# Shaping a minibinder against an immunity protein 40 domain

A tryptophan lies among the strands of the binding site on this target, the Immunity protein 40 domain-containing protein from Chlamydiota, in a surface that also takes in neighbouring loops and part of a helix. The binder is a 63-residue miniprotein. All structures and binding effects here are computed, so experiments might tell a different story.

Target sequence, possibly one domain of the full protein: MLKQKIKEKIIQKAISLEKYGINDLAWSKEDAKSLINAIMKDEIGILGGDVYKLTLNRLEPLCDNWSCEPIGTGSEEEYYSKSKSESLKYIENYPIQSGEEILFSITFTEKIG

Starting binder: VKFSPEVQNRYLTHLYPVTKKALDYDPNLSPEERAGAREALREYEEEMIALGFDEELAEVRRQ

In silico complex, binder last:
Amino acid sequence: MLKQKIKEKIIQKAISLEKYGINDLAWSKEDAKSLINAIMKDEIGILGGDVYKLTLNRLEPLCDNWSCEPIGTGSEEEYYSKSKSESLKYIENYPIQSGEEILFSITFTEKIG
Amino acid sequence: VKFSPEVQNRYLTHLYPVTKKALDYDPNLSPEERAGAREALREYEEEMIALGFDEELAEVRRQ
Repeated sequence: MLKQKIKEKIIQKAISLEKYGINDLAWSKEDAKSLINAIMKDEIGILGGDVYKLTLNRLEPLCDNWSCEPIGTGSEEEYYSKSKSESLKYIENYPIQSGEEILFSITFTEKIG
Repeated sequence: VKFSPEVQNRYLTHLYPVTKKALDYDPNLSPEERAGAREALREYEEEMIALGFDEELAEVRRQ
């Protein structure tokens, strides 16, 4: 129950990229980490993600991204856990300069919310 | 582990724009890397069509 309320709040904090022509949602570094932690025990995996830089009213697509291949992993449970751990590591280690607004989009194995 | 066609399609909808972005914006791709990326996009398109996700393919191509 408490984790579900946290998850719902973080999903509502997503920034829609539709005004920039991208049919996706994105989160700040802190919100993306909180979302992944909130779903850590859920049967949901992360297939990968993309990184964007928001400057003024422009979204800059960076060539930075990560992927968690769904094939070749042991059990689904192992994939769910490993893919979330790898994603947290990528986001945690992503370098953000002072004053930069970096957003992360995340592709899940199923719709979240 | 094998995932459903829907999960595979979601993976492809992640890979396609990432690969296209590299073609569009990465100035350091060699001709060989560019050719490989173009081939990858064709393979992703073929797989999405084979899985029956033509509308999703059209959407990612517009981005």

The binder's first helix runs across the site, presenting Val7, Arg10, Tyr11, His14, Val18, Lys21 and Tyr25. Ahead of it, Val1 and Phe3 meet the region around the target's Glu76. Each variant is made from the best design so far, the current lead, and compared with it.

## K21H

K21H is predicted to bind more weakly than the starting design. Lys21, in the binder's first helix, forms a salt bridge with the target's Asp50, hydrogen-bonds to the Leu62 backbone and rests against Pro61. Histidine, shorter and usually neutral, keeps only Pro61, and the binder's Val7 and Tyr25 lose their contacts with Leu47 and Pro61 respectively. In this background, the ring apparently fails to replace lysine's polar interactions.

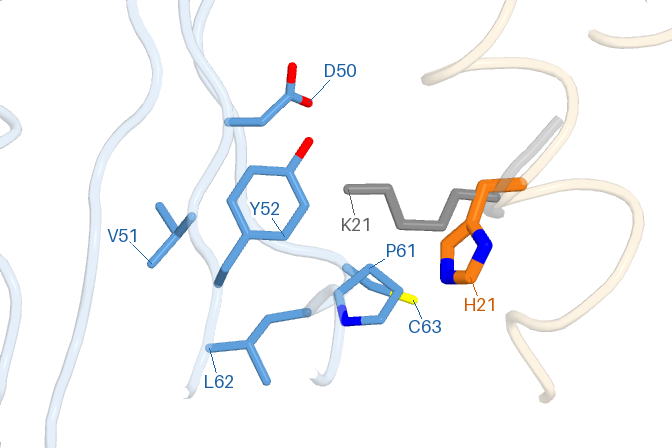
K21H, with the old side chain in gray, the new one in orange and target residues, including Asp50, Pro61 and Leu62, in blue. Here and below, any dashes link polar atoms that lie close in one sampled model; only those that persist from model to model count as bonds in the text.

## K21L

Leucine at the same position also gives a predicted loss. It lies against the target's Pro61 and Cys63 but offers no polar group to Asp50 or the Leu62 backbone, and the binder's Arg10 slips off Thr109. The added nonpolar contact seems a poor trade for the salt bridge and hydrogen bond.

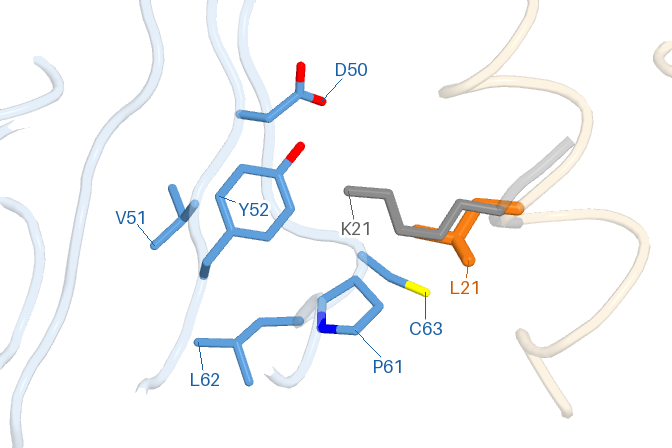
K21L beside the target's Asp50, Pro61, Leu62 and Cys63.

## Y11I

Y11I is predicted to be severely damaging. The binder's Tyr11 spreads its ring across the target's Leu47, Glu69 and Pro70, and with isoleucine the binder can no longer be placed reliably. A short, branched side chain probably cannot span this patch between strand and loop.

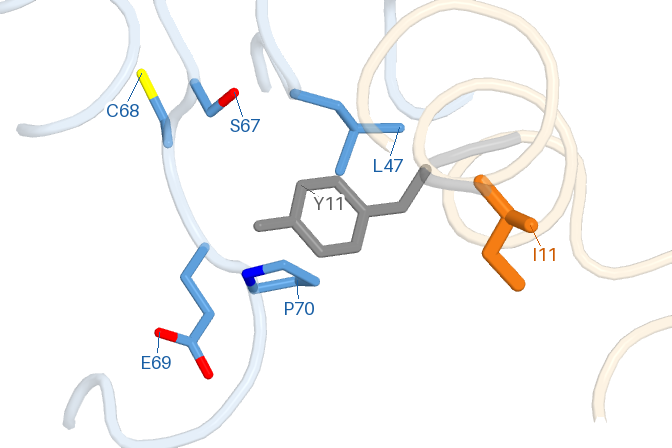
Y11I overlaid on the lead's pose, near the target's Leu47, Glu69 and Pro70.

## H14Q

H14Q brings a large predicted loss. His14, midway along the binder's first helix, lies over the target's Gly48, Gly49 and Thr107 while hydrogen-bonding to Ser67 and the Trp66 backbone. The glutamine variant has no dependable binding mode. Glycines leave a shallow surface that suits a flat ring, and a flexible amide may be unable to cover it while holding the same hydrogen bonds.

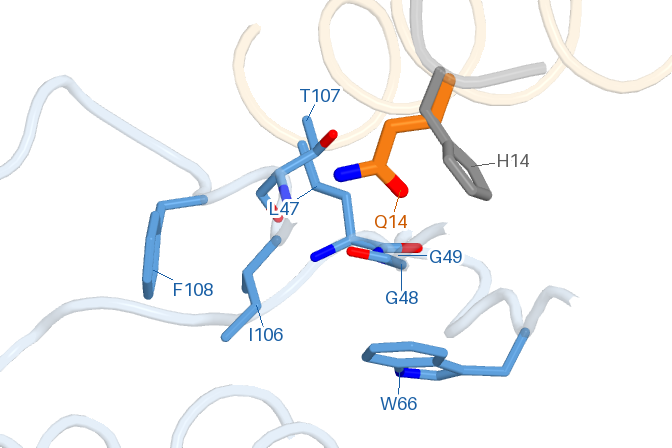
H14Q overlaid on the lead's pose, with the target's Gly48, Gly49, Trp66 and Thr107.

## Y11V

With Y11V, the binder is predicted to bind far more weakly. Valine has even less reach than isoleucine toward the target's Leu47, Glu69 and Pro70, and the placement of the binder is again uncertain. Hydrophobic character alone appears insufficient here.

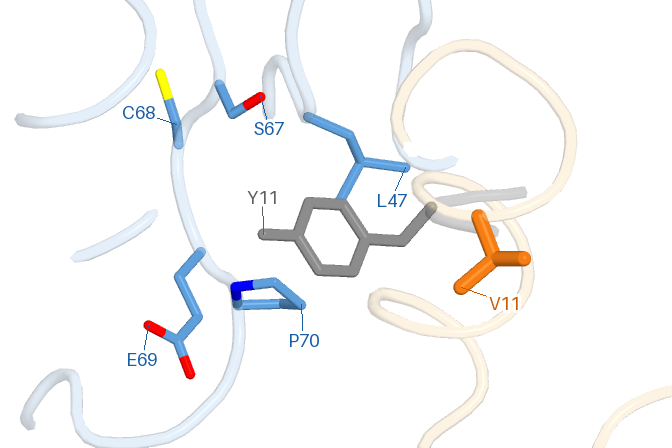
Y11V overlaid on the lead's pose, facing the target's Leu47, Glu69 and Pro70.

## L15F

L15F is predicted to be strongly damaging. The binder's Leu15 only grazes the target's Ser67, yet phenylalanine leaves the complex without a trustworthy arrangement. The larger ring may crowd the neighbouring His14 or disturb the binder's own fold, though the contacts do not establish either.

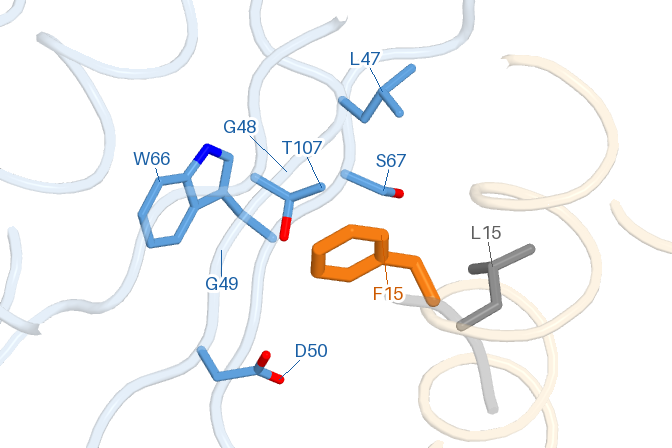
L15F near the target's Asp50, Trp66 and Ser67.

## D26N

D26N is predicted to bind more tightly and becomes the current lead. Position 26 lies in the loop after the binder's first helix, where aspartate and asparagine alike just brush the target's Cys63. Elsewhere, the binder's Phe3 gains contact with Tyr80 while Val7 loses Leu47. Removing a negative charge could help near a surface bearing Asp50, but the local contacts offer no clear explanation.

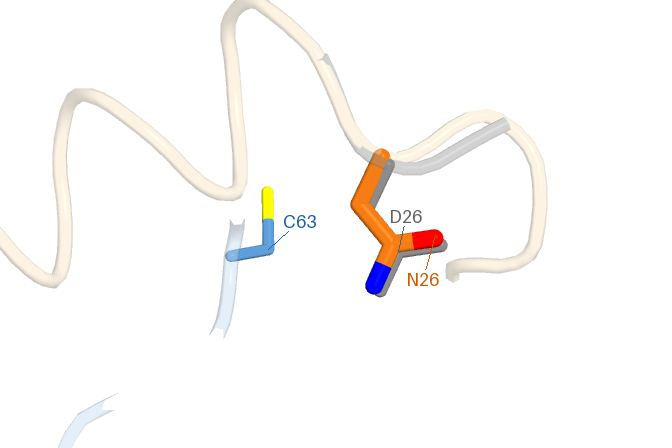
D26N and the target's Cys63.

## Y11V on the D26N background

Made from the new lead, Y11V again produces a large predicted loss. The tyrosine ring no longer covers the target's Leu47, Glu69 and Pro70, and no reliable complex emerges. Asn26 does not compensate for it.

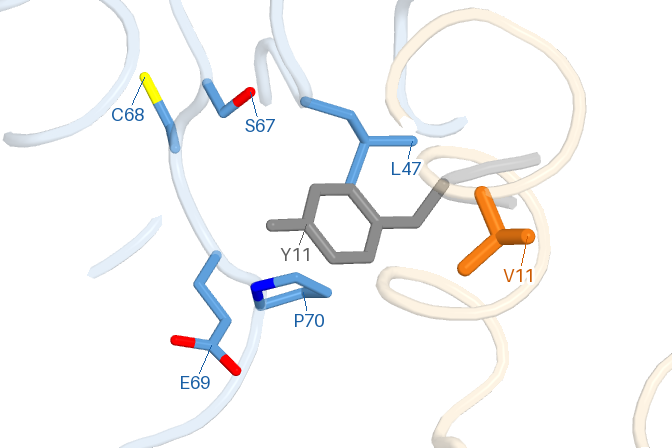
Y11V overlaid on the D26N design's pose, beside the target's Leu47, Glu69 and Pro70.

## G36A

G36A is predicted to be tolerated, with essentially no change. The position is in the binder's second helix, and neither residue makes lasting contact with the target. Alanine generally suits helices better than glycine, but no advantage shows here, and the lead keeps Gly36.

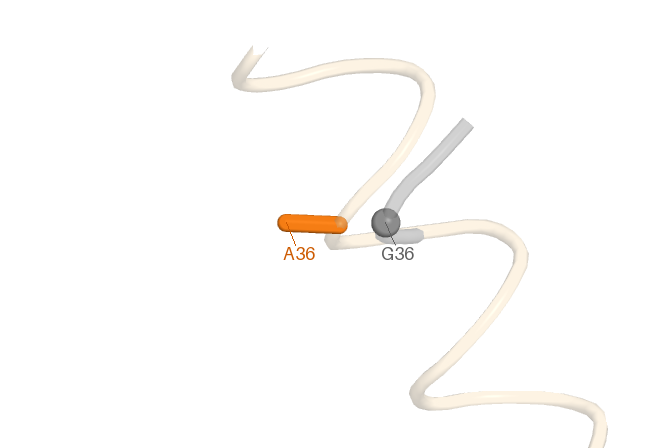
G36A, with no target residue close enough to be drawn.

## V1T and R10Y

Together, V1T and R10Y are predicted to bind much more weakly. In the lead, the binder's Val1 makes backbone hydrogen bonds with the target's Gly72 and Gly74 and nestles against Ser75 and Glu76, while Arg10 lies along Glu110. The variant cannot be positioned with confidence. Threonine adds polarity at the terminus and tyrosine removes a positive charge near a glutamate, but their effects cannot be separated.

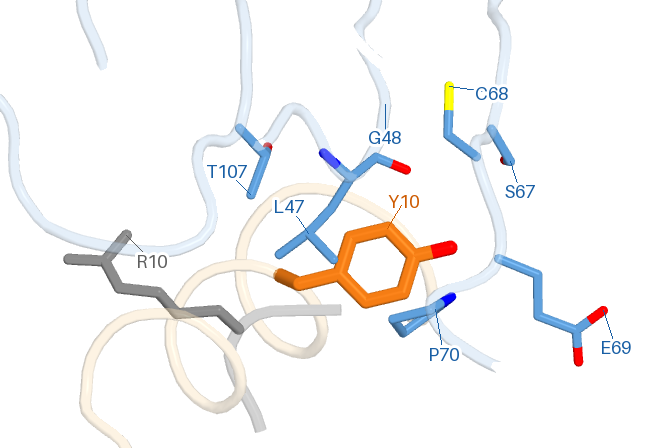
R10Y overlaid on the lead's pose, with the target's Leu47, Glu69, Pro70 and Thr107.

## H14Y

H14Y is predicted to be very damaging, and leaves the binding mode unresolved. Tyrosine keeps a flat ring for the target's Gly48 and Gly49, but it is longer and lacks the ring nitrogens suited to Ser67 and the Trp66 backbone. Taken with H14Q, this suggests that the site needs histidine's particular combination of size and hydrogen bonding.

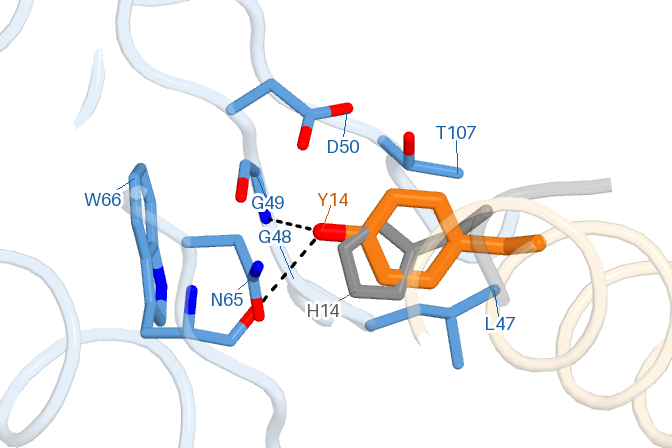
H14Y among the target's Gly48, Gly49, Trp66 and Thr107.

## P17L and V18I

The pair P17L and V18I gives a predicted gain and is carried forward with D26N. In the binder's first helix, position 17 has no persistent target contact before or after, and Ile18 meets Asn65 as valine did. The binder's Lys21 gains a hydrogen bond to the target's Tyr52, while its Glu59 loses one to Asn23. Replacing proline may regularize the helix and isoleucine may fill the interface better, but neither substitution is tested alone.

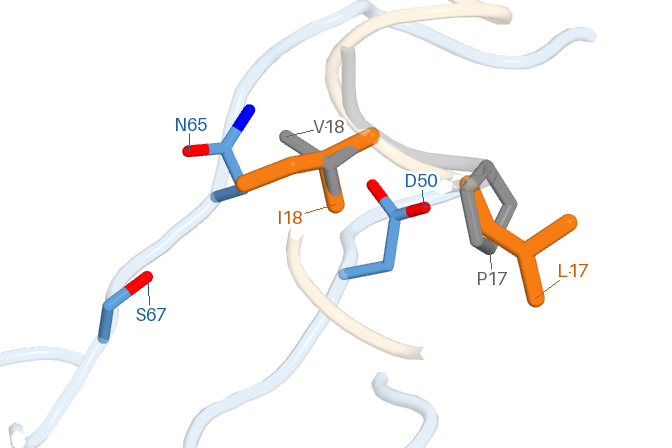
P17L and V18I, with the target's Asp50, Asn65 and Ser67.

## R10Y and Q63M

Combining R10Y with Q63M causes a large predicted loss. The binder's Arg10 now hydrogen-bonds to the backbone of the target's Phe108; tyrosine gives this up, keeping Glu110 and adding Thr109. At the binder's C-terminus, Gln63 skims the target's Asn23, whereas methionine settles against Ile22. R10Y is common to both paired variants that fare badly, which makes it suspect without isolating it.

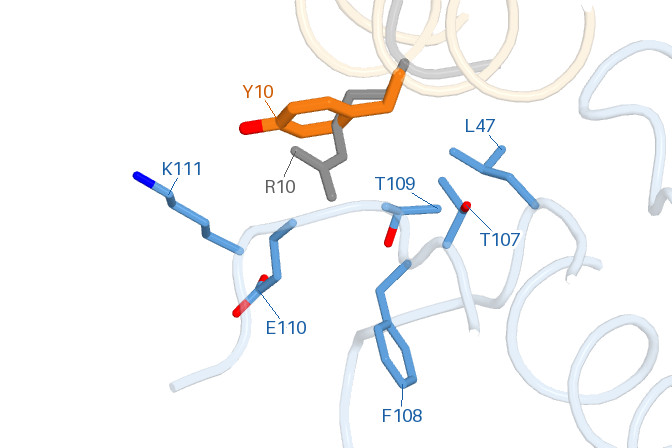
R10Y beside the target's Phe108, Thr109 and Glu110.

## R10P

R10P is predicted to bind far more weakly. Proline touches the target's Leu47 in place of Phe108 and Glu110. The binder's Val7 and Asn26 pick up contacts with Leu47 and Cys63 respectively, while Phe3 loses Tyr80. Proline cannot donate a backbone hydrogen bond, so it plausibly distorts the helix just before Tyr11 and His14.

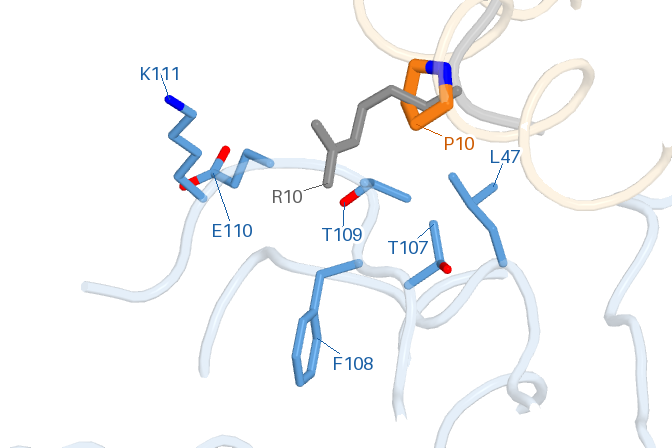
R10P with the target's Leu47, Phe108 and Glu110.

## R10T

R10T is predicted to be tolerated, leaving binding about level, and the lead retains arginine. Like proline, threonine exchanges the target's Phe108 and Glu110 for Leu47. Arginine's contacts therefore look dispensable. The proline result more likely reflects backbone strain, and any harm from tyrosine may come from its bulk.

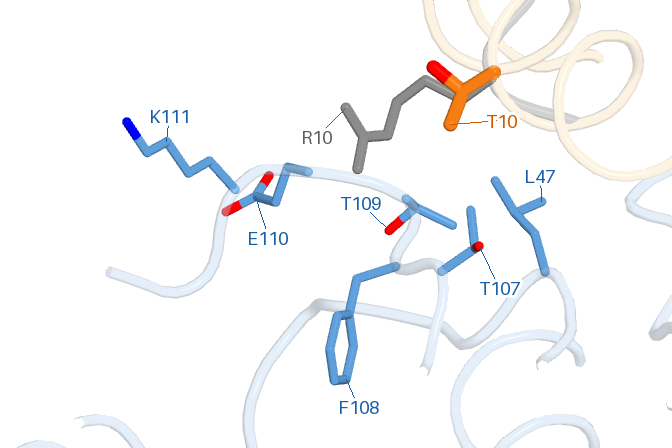
R10T near the target's Leu47, Phe108 and Glu110.

## L15G

For L15G, the predicted loss is large. The light touch on the target's Ser67 disappears and the binder's N-terminus shifts: Val1 trades its backbone hydrogen bond to Gly74 for one to Thr73 and meets Pro70, while Phe3 leaves Glu76 and Tyr80. A new hydrogen bond from the binder's Tyr11 to Glu69 does not make up for it. Since phenylalanine also fares badly, leucine may be the right size to support the binding helix, which glycine would loosen.

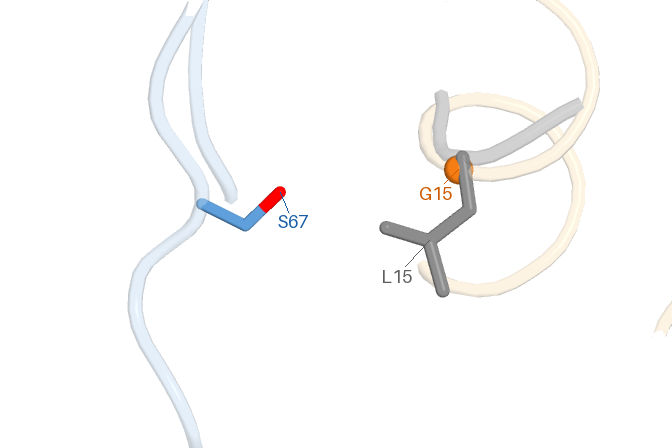
L15G and the target's Ser67.

## K21H with Leu17, Ile18 and Asn26

In this background, K21H is predicted to be advantageous and becomes the current lead. Lysine's salt bridge to the target's Asp50 and hydrogen bond to Tyr52 give way to a histidine that hydrogen-bonds to Asp50 and rests against Tyr52 and Pro61. The binder's Val7, Ile18 and Asn26 gain contacts with Leu47, Asp50 and Cys63 respectively.

The same substitution gave a predicted loss in the starting design, where histidine missed Asp50. The intervening substitutions may have repositioned the helix so that the shorter side chain can reach it.

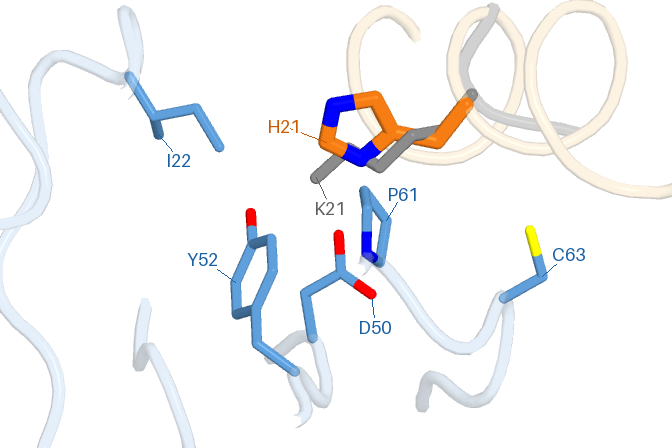
K21H with the target's Asp50, Tyr52, Pro61 and Cys63.

## L17Q

L17Q is predicted to bind more weakly, so leucine stays. The binder's Leu17 now sits at the edge of the target's Ile22 and Tyr52. Glutamine makes no sustained contact, and the binder's Val7 loses Leu47. Both side chains suit a helix, which suggests that leucine's nonpolar surface contributes something even at this margin.

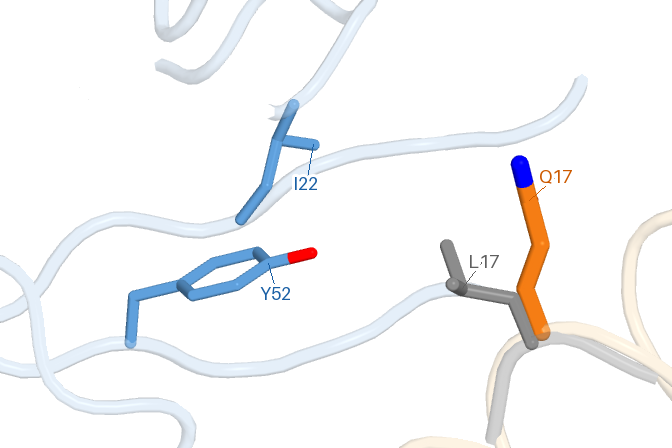
L17Q near the target's Ile22 and Tyr52.

## What this target wants from a binder

The best design carries P17L, V18I, K21H and D26N. It has a confidently modelled interface and is predicted to bind far more tightly than the starting design.

Final binder: VKFSPEVQNRYLTHLYLITKHALDYNPNLSPEERAGAREALREYEEEMIALGFDEELAEVRRQ

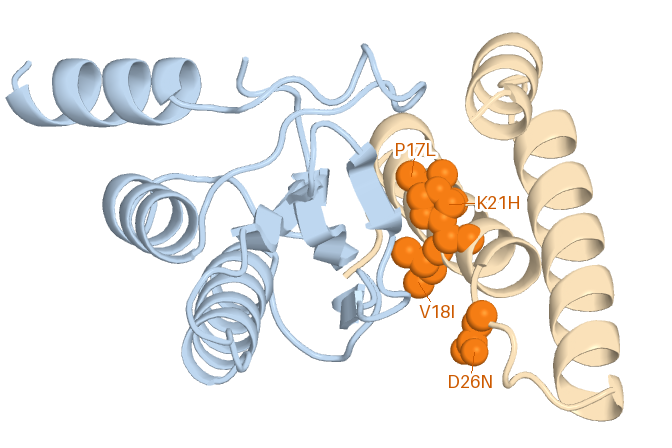
The final complex, with the target in pale blue, the binder in pale orange and side chains that differ from the start as orange spheres.

The predictions favor a helix anchored by Tyr11, whose broad ring covers the target's Leu47, Glu69 and Pro70, and by His14, which lies over Gly48 and Gly49 and hydrogen-bonds to Ser67 and the Trp66 backbone. At binder position 21 they favor a side chain that makes a polar contact with Asp50 while touching Pro61: lysine at first, and histidine once its surroundings allow.

Around these, the preferred binder residues are leucine at 15, the nonpolar pair Leu17 and Ile18, and neutral asparagine at 26. Position 10 accepts arginine or threonine. The binder's Val1, Phe3, Val7 and Tyr25 extend the modelled interface, although none is varied alone.

The predictions argue against small branched residues at 11, glutamine or tyrosine at 14, glycine or phenylalanine at 15, glutamine at 17, leucine at 21 and proline at 10, and they call for caution with tyrosine at 10.